# Side-chain swaps in a nanobody against a Treponema RelE/StbE toxin

The site on this RelE/StbE family addiction module toxin from Treponema poses a problem of mixed chemistry. Its helices present aliphatic side chains among acidic and basic ones, so a binder has to cover nonpolar surface without burying charges that lack a partner.

Target sequence: MAYKVRIADTAKANLDEIIRYIAEKLSNSKAAVSLLADFEKCKNNLKDLPYMYPLCNDTRLQKKGYRRFLFYKNYVALYSINDKGKIVNILHIFYAECDYAKSV

Starting nanobody: DVQLVESGGGLVQPGGSLRLSCAASGFTDDILLMGWFRQAPGKEREFIGAIYLGLSYVFYAVSVKGRFTISRDNSKNTLYLQMNSLRPEDTAVYYCAADRRVSGEPEDYRYWGQGTLVTVSS

In silico complex, binder last:
Amino acid sequence: MAYKVRIADTAKANLDEIIRYIAEKLSNSKAAVSLLADFEKCKNNLKDLPYMYPLCNDTRLQKKGYRRFLFYKNYVALYSINDKGKIVNILHIFYAECDYAKSV
Amino acid sequence: DVQLVESGGGLVQPGGSLRLSCAASGFTDDILLMGWFRQAPGKEREFIGAIYLGLSYVFYAVSVKGRFTISRDNSKNTLYLQMNSLRPEDTAVYYCAADRRVSGEPEDYRYWGQGTLVTVSS
């Protein structure tokens, strides 16, 4: 049974900021397209395999059942699973070197 | 089923403006990208730009950046191409396209309209 994968407004804002930086400030649209392509590929896997990616390393987030996937070098997407509703919610997107647990 | 219908093509003088529309129907939640391509006589289809529907972010080819604007009316599922400062080399058949993937390559797009002719001539 496939899950519906949603992107929270916070994650959309995070992704938009990343894409604009790469495409506009770094003038590298090709890299921005590649990043989006990889993000969508990883996101698509969650439809059938919501548990395939590991739990977050941070103990607080891990206890909430939050999981993460890495995409395009060092970007991290945090997500939660509503198993009863068959929904995956992508909550935040960060560069992996960032202390994102503090912002969640 | 996904269907795309372009309109708004025609004859325009160099330096002029023209607005193309692409009416979309039958979209499912997994359509990720809508965009514009063009094909001049004797040439391959050229990517103009596309909107990533998840963020409403628009990518443009270098050849049209600053002159062309892509926008979308979410309520009508209509994609627009506003073309300004038109040049004779912009003469082409303009196509609307859509896909479930993110790409700038024409061979990766599943859904295509029939095209609308734009002629830029003195």

All structures and binding outcomes here are computed predictions, and none is a measurement. Numbering runs sequentially along each chain rather than by an antibody scheme. Each mutant carries one swap in the binder and is compared with the reference, the best design so far, which is initially the starting nanobody.

1. The likely effect of R110Q is that binding gets neither stronger nor weaker. Neither arginine nor glutamine at this CDR3 position makes steady contact with the target, so the lost positive charge appears to matter little. Arg110 stays.

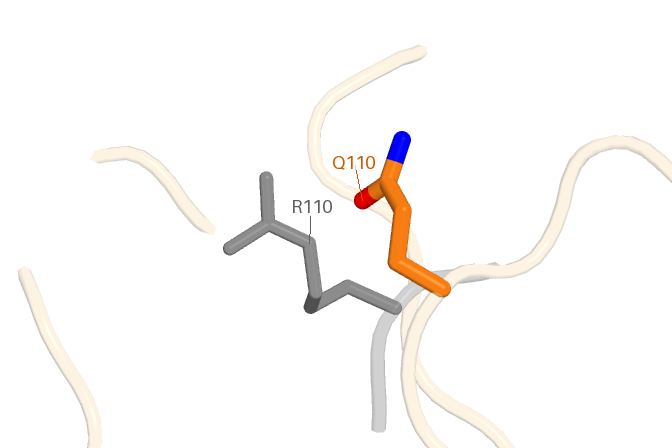
R110Q, with the old side chain in gray and the new in orange; target residues, blue in close-ups, are too distant to be drawn here. Throughout, dashed lines are the polar contacts of just the one model drawn; the text goes by what most predictions agree on, which may be fewer bonds.

2. In the V102R mutant, the binder's predicted hold on the target is far weaker. Val102 in CDR3 rests against the target's Leu36 and Ala37, whereas the arginine mutant cannot be placed reliably. A long, charged side chain probably suits this nonpolar patch poorly, and valine stays.

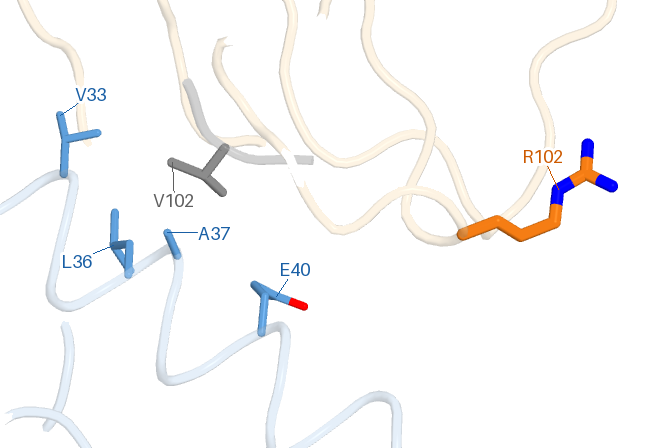
V102R laid onto the earlier design's pose, with target Val33, Leu36, Ala37 and Glu40.

3. In the modelled complex, F59L binds less favorably than the reference. Phe59 in CDR2 spans the target's Ile19, Ala32, Val33 and Leu36, while leucine covers only the first two. New hydrogen bonds from binder Ser56 and the Tyr57 backbone to target Asp16 apparently do not repay the lost coverage. Phe59 stays.

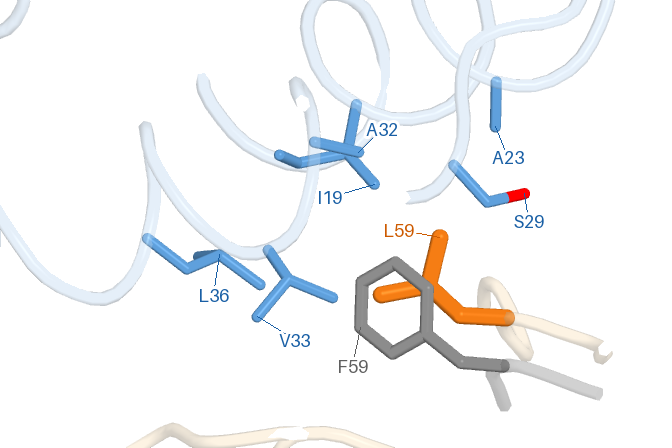
F59L, with target Ile19, Ala32, Val33 and Leu36 among the residues shown.

4. L55Y is predicted to leave the binder holding the target far less tightly. Leu55 in CDR2 lies against the target's Lys12, Leu15 and Asp16, and with tyrosine no dependable binding arrangement emerges. The rigid ring and its hydroxyl may be hard to accommodate here. The swap is dropped.

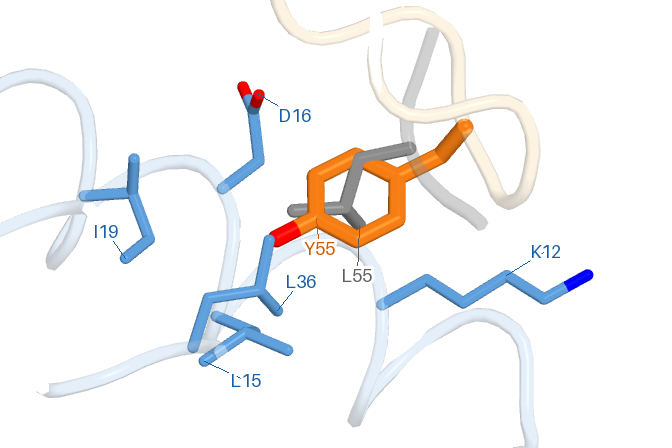
L55Y beside target Lys12, Leu15, Asp16, Ile19 and Leu36.

5. Against the target, D30Q is computed to perform on par with the reference. Asp30 in CDR1 only grazes the target's Lys47, and glutamine makes no lasting contact. Any attraction between the opposite charges seems too marginal to count, and Asp30 stays.

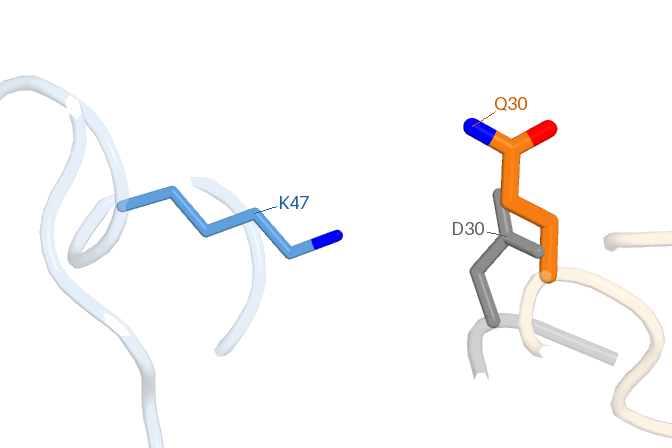
D30Q near target Lys47.

6. The Y57E mutant is expected to lose a great deal of affinity. Tyr57 in CDR2 lies across the target's Ile19, Arg20, Ala23 and Glu24 and hydrogen-bonds to Glu24, while the mutant's placement is uncertain. Glutamate removes the ring and would bring negative charge near target Asp16 and Glu24, and either change could account for the loss. Tyrosine stays.

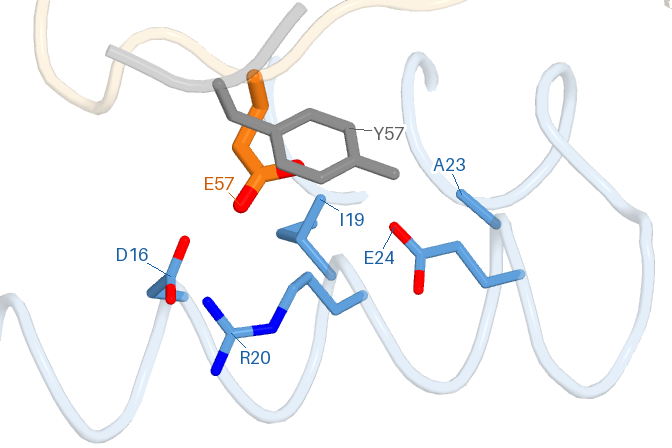
Y57E with target Asp16, Ile19, Arg20, Ala23 and Glu24.

7. The predicted effect of L55F is that binding gets weaker. Phenylalanine keeps leucine's contacts with target Leu15 and Asp16 but loses Lys12. Together with the larger drop for tyrosine, this suggests that a flat ring fits less well than an aliphatic chain, and that the hydroxyl adds a further cost. The reference is unchanged.

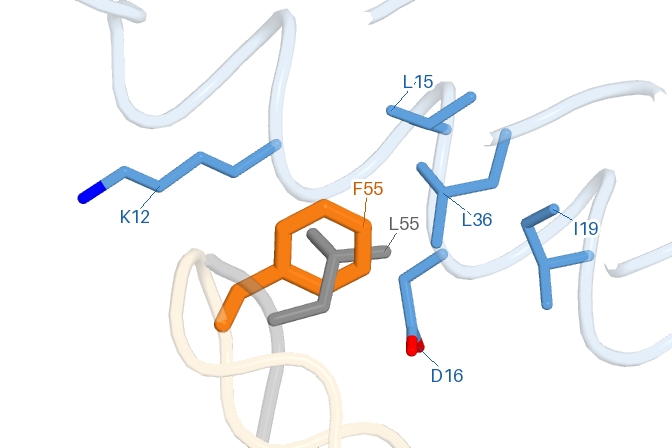
L55F beside target Lys12, Leu15, Asp16, Ile19 and Leu36.

8. In the S103D mutant, the modelled hold on the target is far weaker. Ser103 in CDR3 only brushes the target's Val33, yet with aspartate the complex has no reliable geometry. So light a contact does not explain the drop, although a carboxylate beside nonpolar surface could be costly to strip of water. Serine stays.

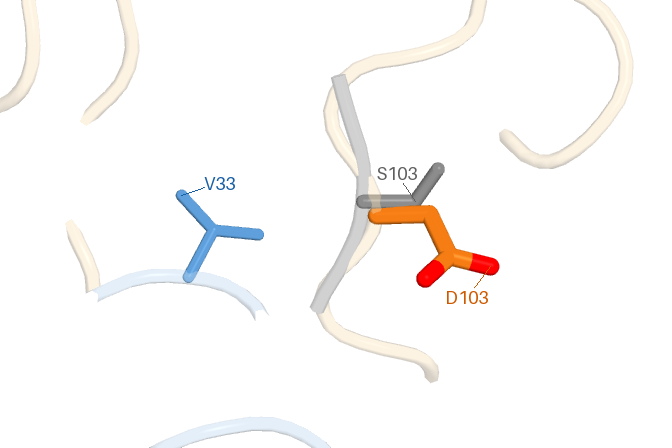
S103D laid onto the earlier design's pose, with target Val33.

9. In the computed complex, L55I binds more favorably than the reference. Isoleucine meets the same target residues as leucine, namely Lys12, Leu15 and Asp16, so the contacts alone do not explain the gain. Branching closer to the backbone may seat the same nonpolar volume more snugly. Ile55 is carried forward in the new reference.

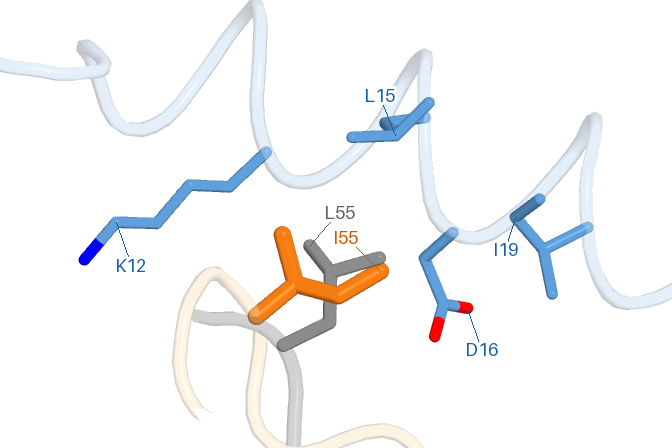
L55I with target Lys12, Leu15, Asp16 and Ile19.

10. L33M is predicted to leave the binder gripping the target more tightly. Neither side chain at this CDR1 position touches the target steadily, but binder Val102 gains a contact with target Val33. The effect may be indirect, with flexible methionine letting CDR3 settle differently. Met33 joins Ile55 in the reference.

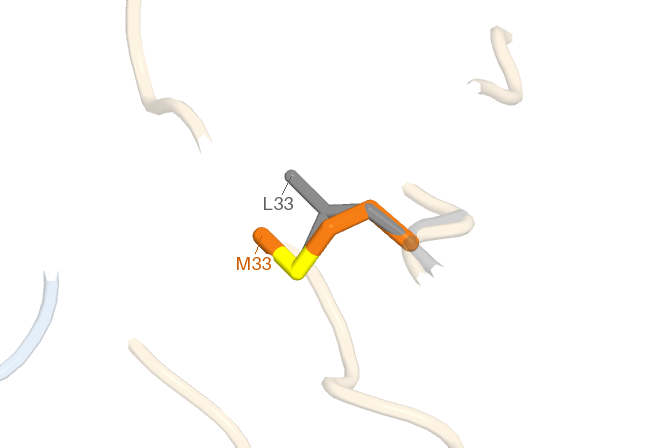
L33M, with no target residue near enough to be drawn.

11. Against the target, Y52R is computed to perform far worse than the reference. Tyr52 in CDR2 presses against the target's Leu36 and Glu40 and hydrogen-bonds to Glu40. Arginine could in principle pair with that glutamate, but the mutant yields no trustworthy bound structure. Opposite charge seems no substitute for the ring and its hydroxyl, so Tyr52 stays.

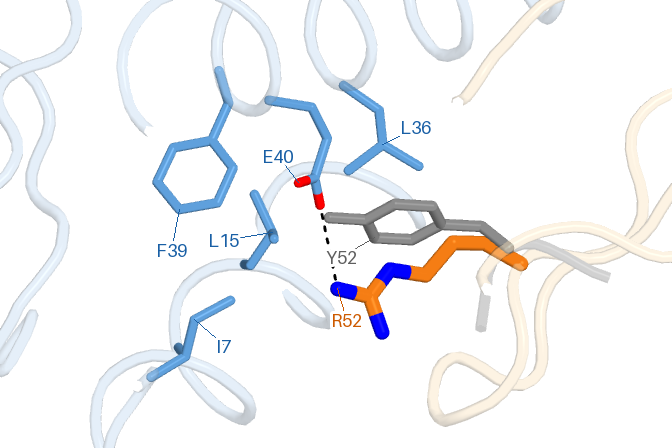
Y52R with target Ile7, Leu15, Leu36, Phe39 and Glu40.

12. The G104L mutant is expected to gain affinity. Gly104 in CDR3 scarcely reaches the target's Val33, whereas leucine settles against it. The added side chain plausibly buries more of a hydrophobic residue that binder Val102 already touches. The reference now carries Met33, Ile55 and Leu104.

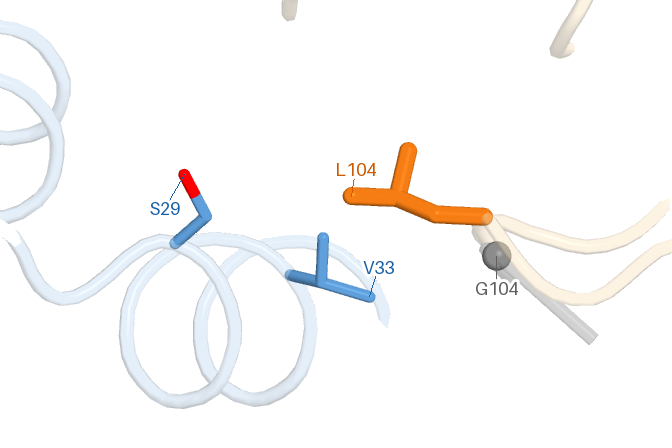
G104L near target Ser29 and Val33.

13. The predicted effect of F59H is weaker binding. In the current reference, Phe59 sits against the target's Ala32, Val33 and Leu36, while histidine only skims these and Ile19. Binder Ile55 gains contact with target Ile19, and binder Ser56 and the Tyr57 backbone hydrogen-bond to target Asp16, but this apparently cannot offset a smaller, more polar ring. Phe59 stays.

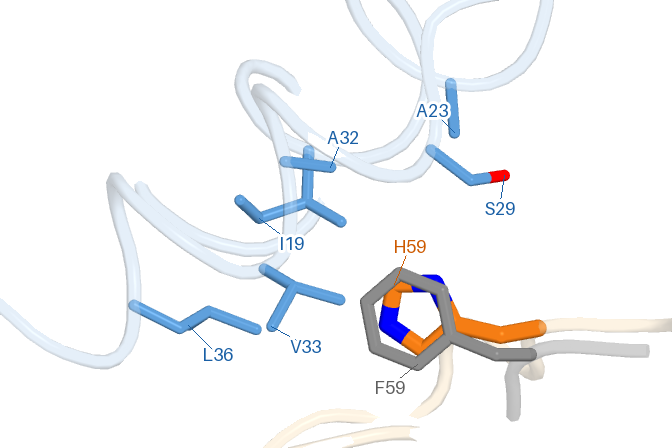
F59H with target Ile19, Ala23, Ser29, Ala32, Val33 and Leu36.

14. In the R100S mutant, the predicted hold on the target is essentially unchanged. Neither arginine nor serine at this CDR3 position has a steady partner on the target, which is consistent with the tolerance for so large a change in size and charge. Arg100 stays.

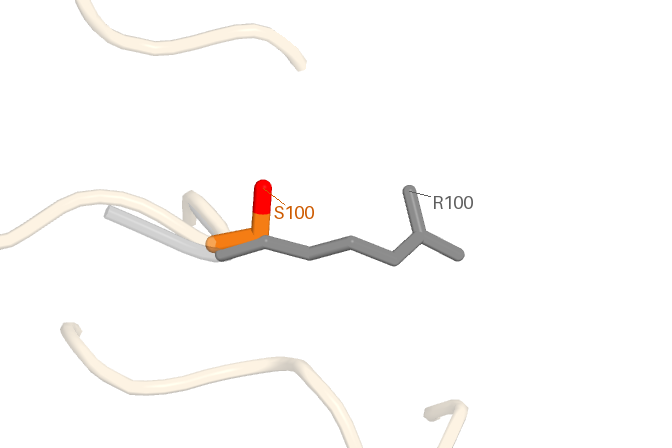
R100S, with no target residue close enough to be shown.

15. Modelled on the current reference, F59L again binds less favorably. Phenylalanine's packing against target Ala32, Val33 and Leu36 gives way to glancing contacts with Ile19, Ala23, Ser29, Ala32 and Val33. Elsewhere, binder Asp29 forms a salt bridge with target Lys4, binder Ile55 trades target Lys12 for Ile19, and the binder's Ser56 backbone hydrogen-bonds to target Asp16. Losses in both backgrounds suggest that this patch needs the breadth of the phenyl ring, which is retained.

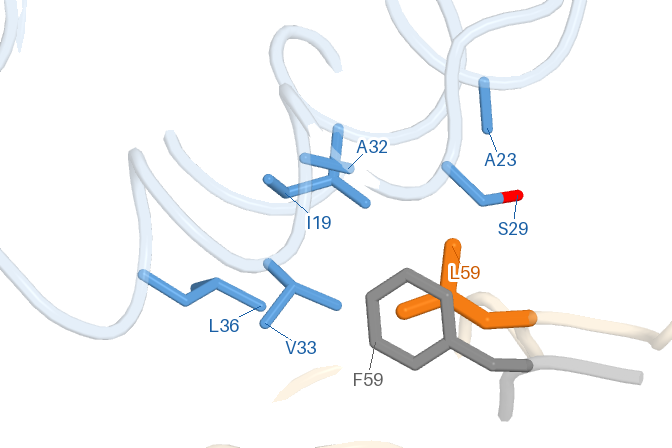
F59L with target Ile19, Ala23, Ser29, Ala32, Val33 and Leu36.

16. S103G is predicted to leave the binder holding the target about as tightly. Glycine, like serine, makes only faint contact with target Val33, and binder Phe59 picks up target Ala23. The serine hydroxyl thus seems dispensable, and the earlier aspartate penalty more likely reflects added charge or bulk. Ser103 stays.

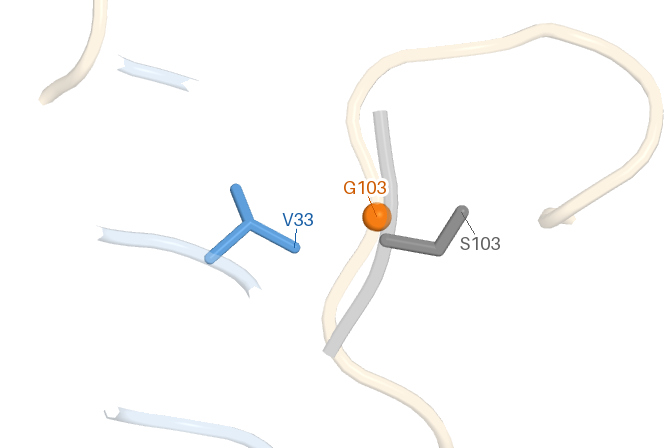
S103G near target Val33.

17. Against the target, Y52L is computed to fare far worse than the reference. Leucine still meets target Leu36 but loses both the packing and the hydrogen bond with Glu40. Binder Ile55 also comes away from target Lys12, Leu15 and Asp16, which suggests a shift in how CDR2 sits. Binder Ser56 and the Tyr57 backbone gain hydrogen bonds to target Asp16, and Tyr57 gains packing against target Glu24, apparently without making up the loss. Tyr52 stays.

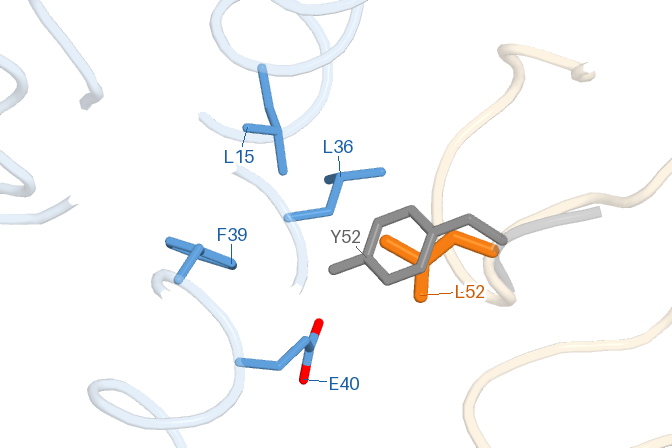
Y52L with target Leu15, Leu36, Phe39 and Glu40.

18. The L32R mutant is expected to keep roughly the affinity of the reference. Leu32 in CDR1 leans on the target's Glu40, and arginine preserves that contact while adding a salt bridge. It also brings positive charge close to target Lys43 and Lys47, so attraction and repulsion may cancel. Leu32 stays.

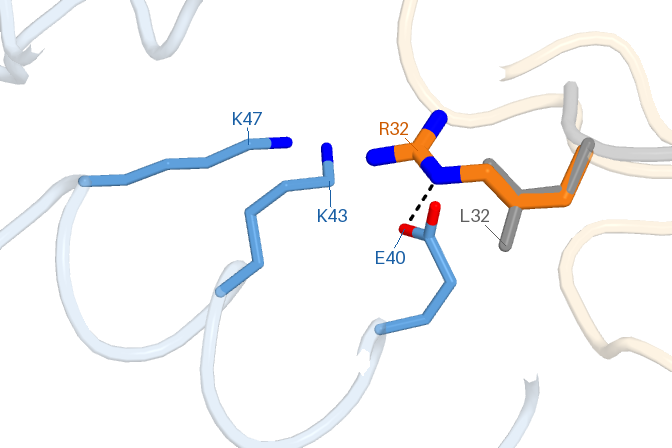
L32R with target Glu40, Lys43 and Lys47.

19. The predicted effect of I55W is that binding gets weaker. Tryptophan retains isoleucine's contacts with target Lys12, Leu15 and Asp16, reaches Leu36 and hydrogen-bonds to Asp16. These added contacts do not explain a loss, though strain from fitting a bulky ring would agree with the phenylalanine and tyrosine results. Ile55 stays.

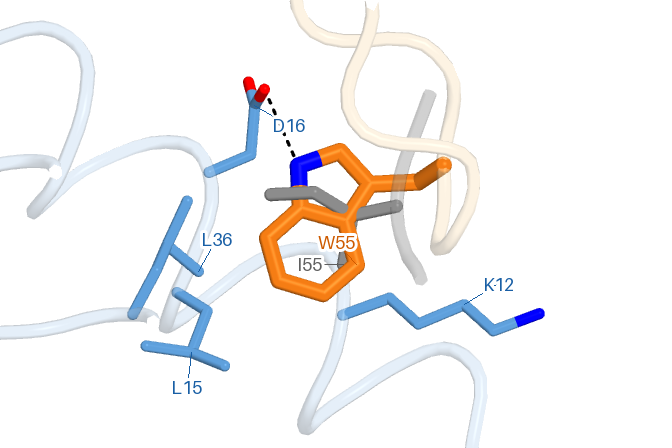
I55W with target Lys12, Leu15, Asp16 and Leu36.

The best design of the series combines L33M, L55I and G104L. It is predicted to bind far better than the starting nanobody, and its interface is modelled with confidence.

Final sequence: DVQLVESGGGLVQPGGSLRLSCAASGFTDDILMMGWFRQAPGKEREFIGAIYLGISYVFYAVSVKGRFTISRDNSKNTLYLQMNSLRPEDTAVYYCAADRRVSLEPEDYRYWGQGTLVTVSS

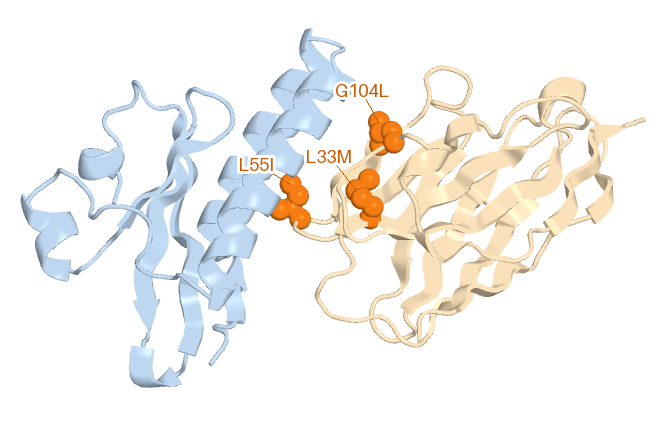
The whole final complex, with the target in pale blue, the binder in pale orange and the side chains changed by L33M, L55I and G104L as orange spheres.

The predictions favor an interface carried by CDR2, with nonpolar support from CDR3. In CDR2, binder Tyr52 and Tyr57 each combine ring packing with a hydrogen bond to a target glutamate, Glu40 and Glu24 respectively. Binder Phe59 supplies a broad nonpolar ring over target Ala32, Val33 and Leu36, and position 55 prefers a compact aliphatic chain, with isoleucine the best of those tried. In CDR3, Val102 and Leu104 together cover target Val33, Leu36 and Ala37, while the residue between them does best small and neutral. In CDR1, methionine is favored at position 33 despite having no steady target contact.

The models disfavor aromatic rings at binder position 55, leucine or histidine at 59, and arginine or leucine at 52. They also argue strongly against glutamate at 57, arginine at 102 and aspartate at 103, all of which would put charge near nonpolar target surface. Binder positions 30, 32, 100 and 110 tolerate the swaps tried. On this site, an extra hydrogen bond or salt bridge is not predicted to make up for the loss of well-fitted packing.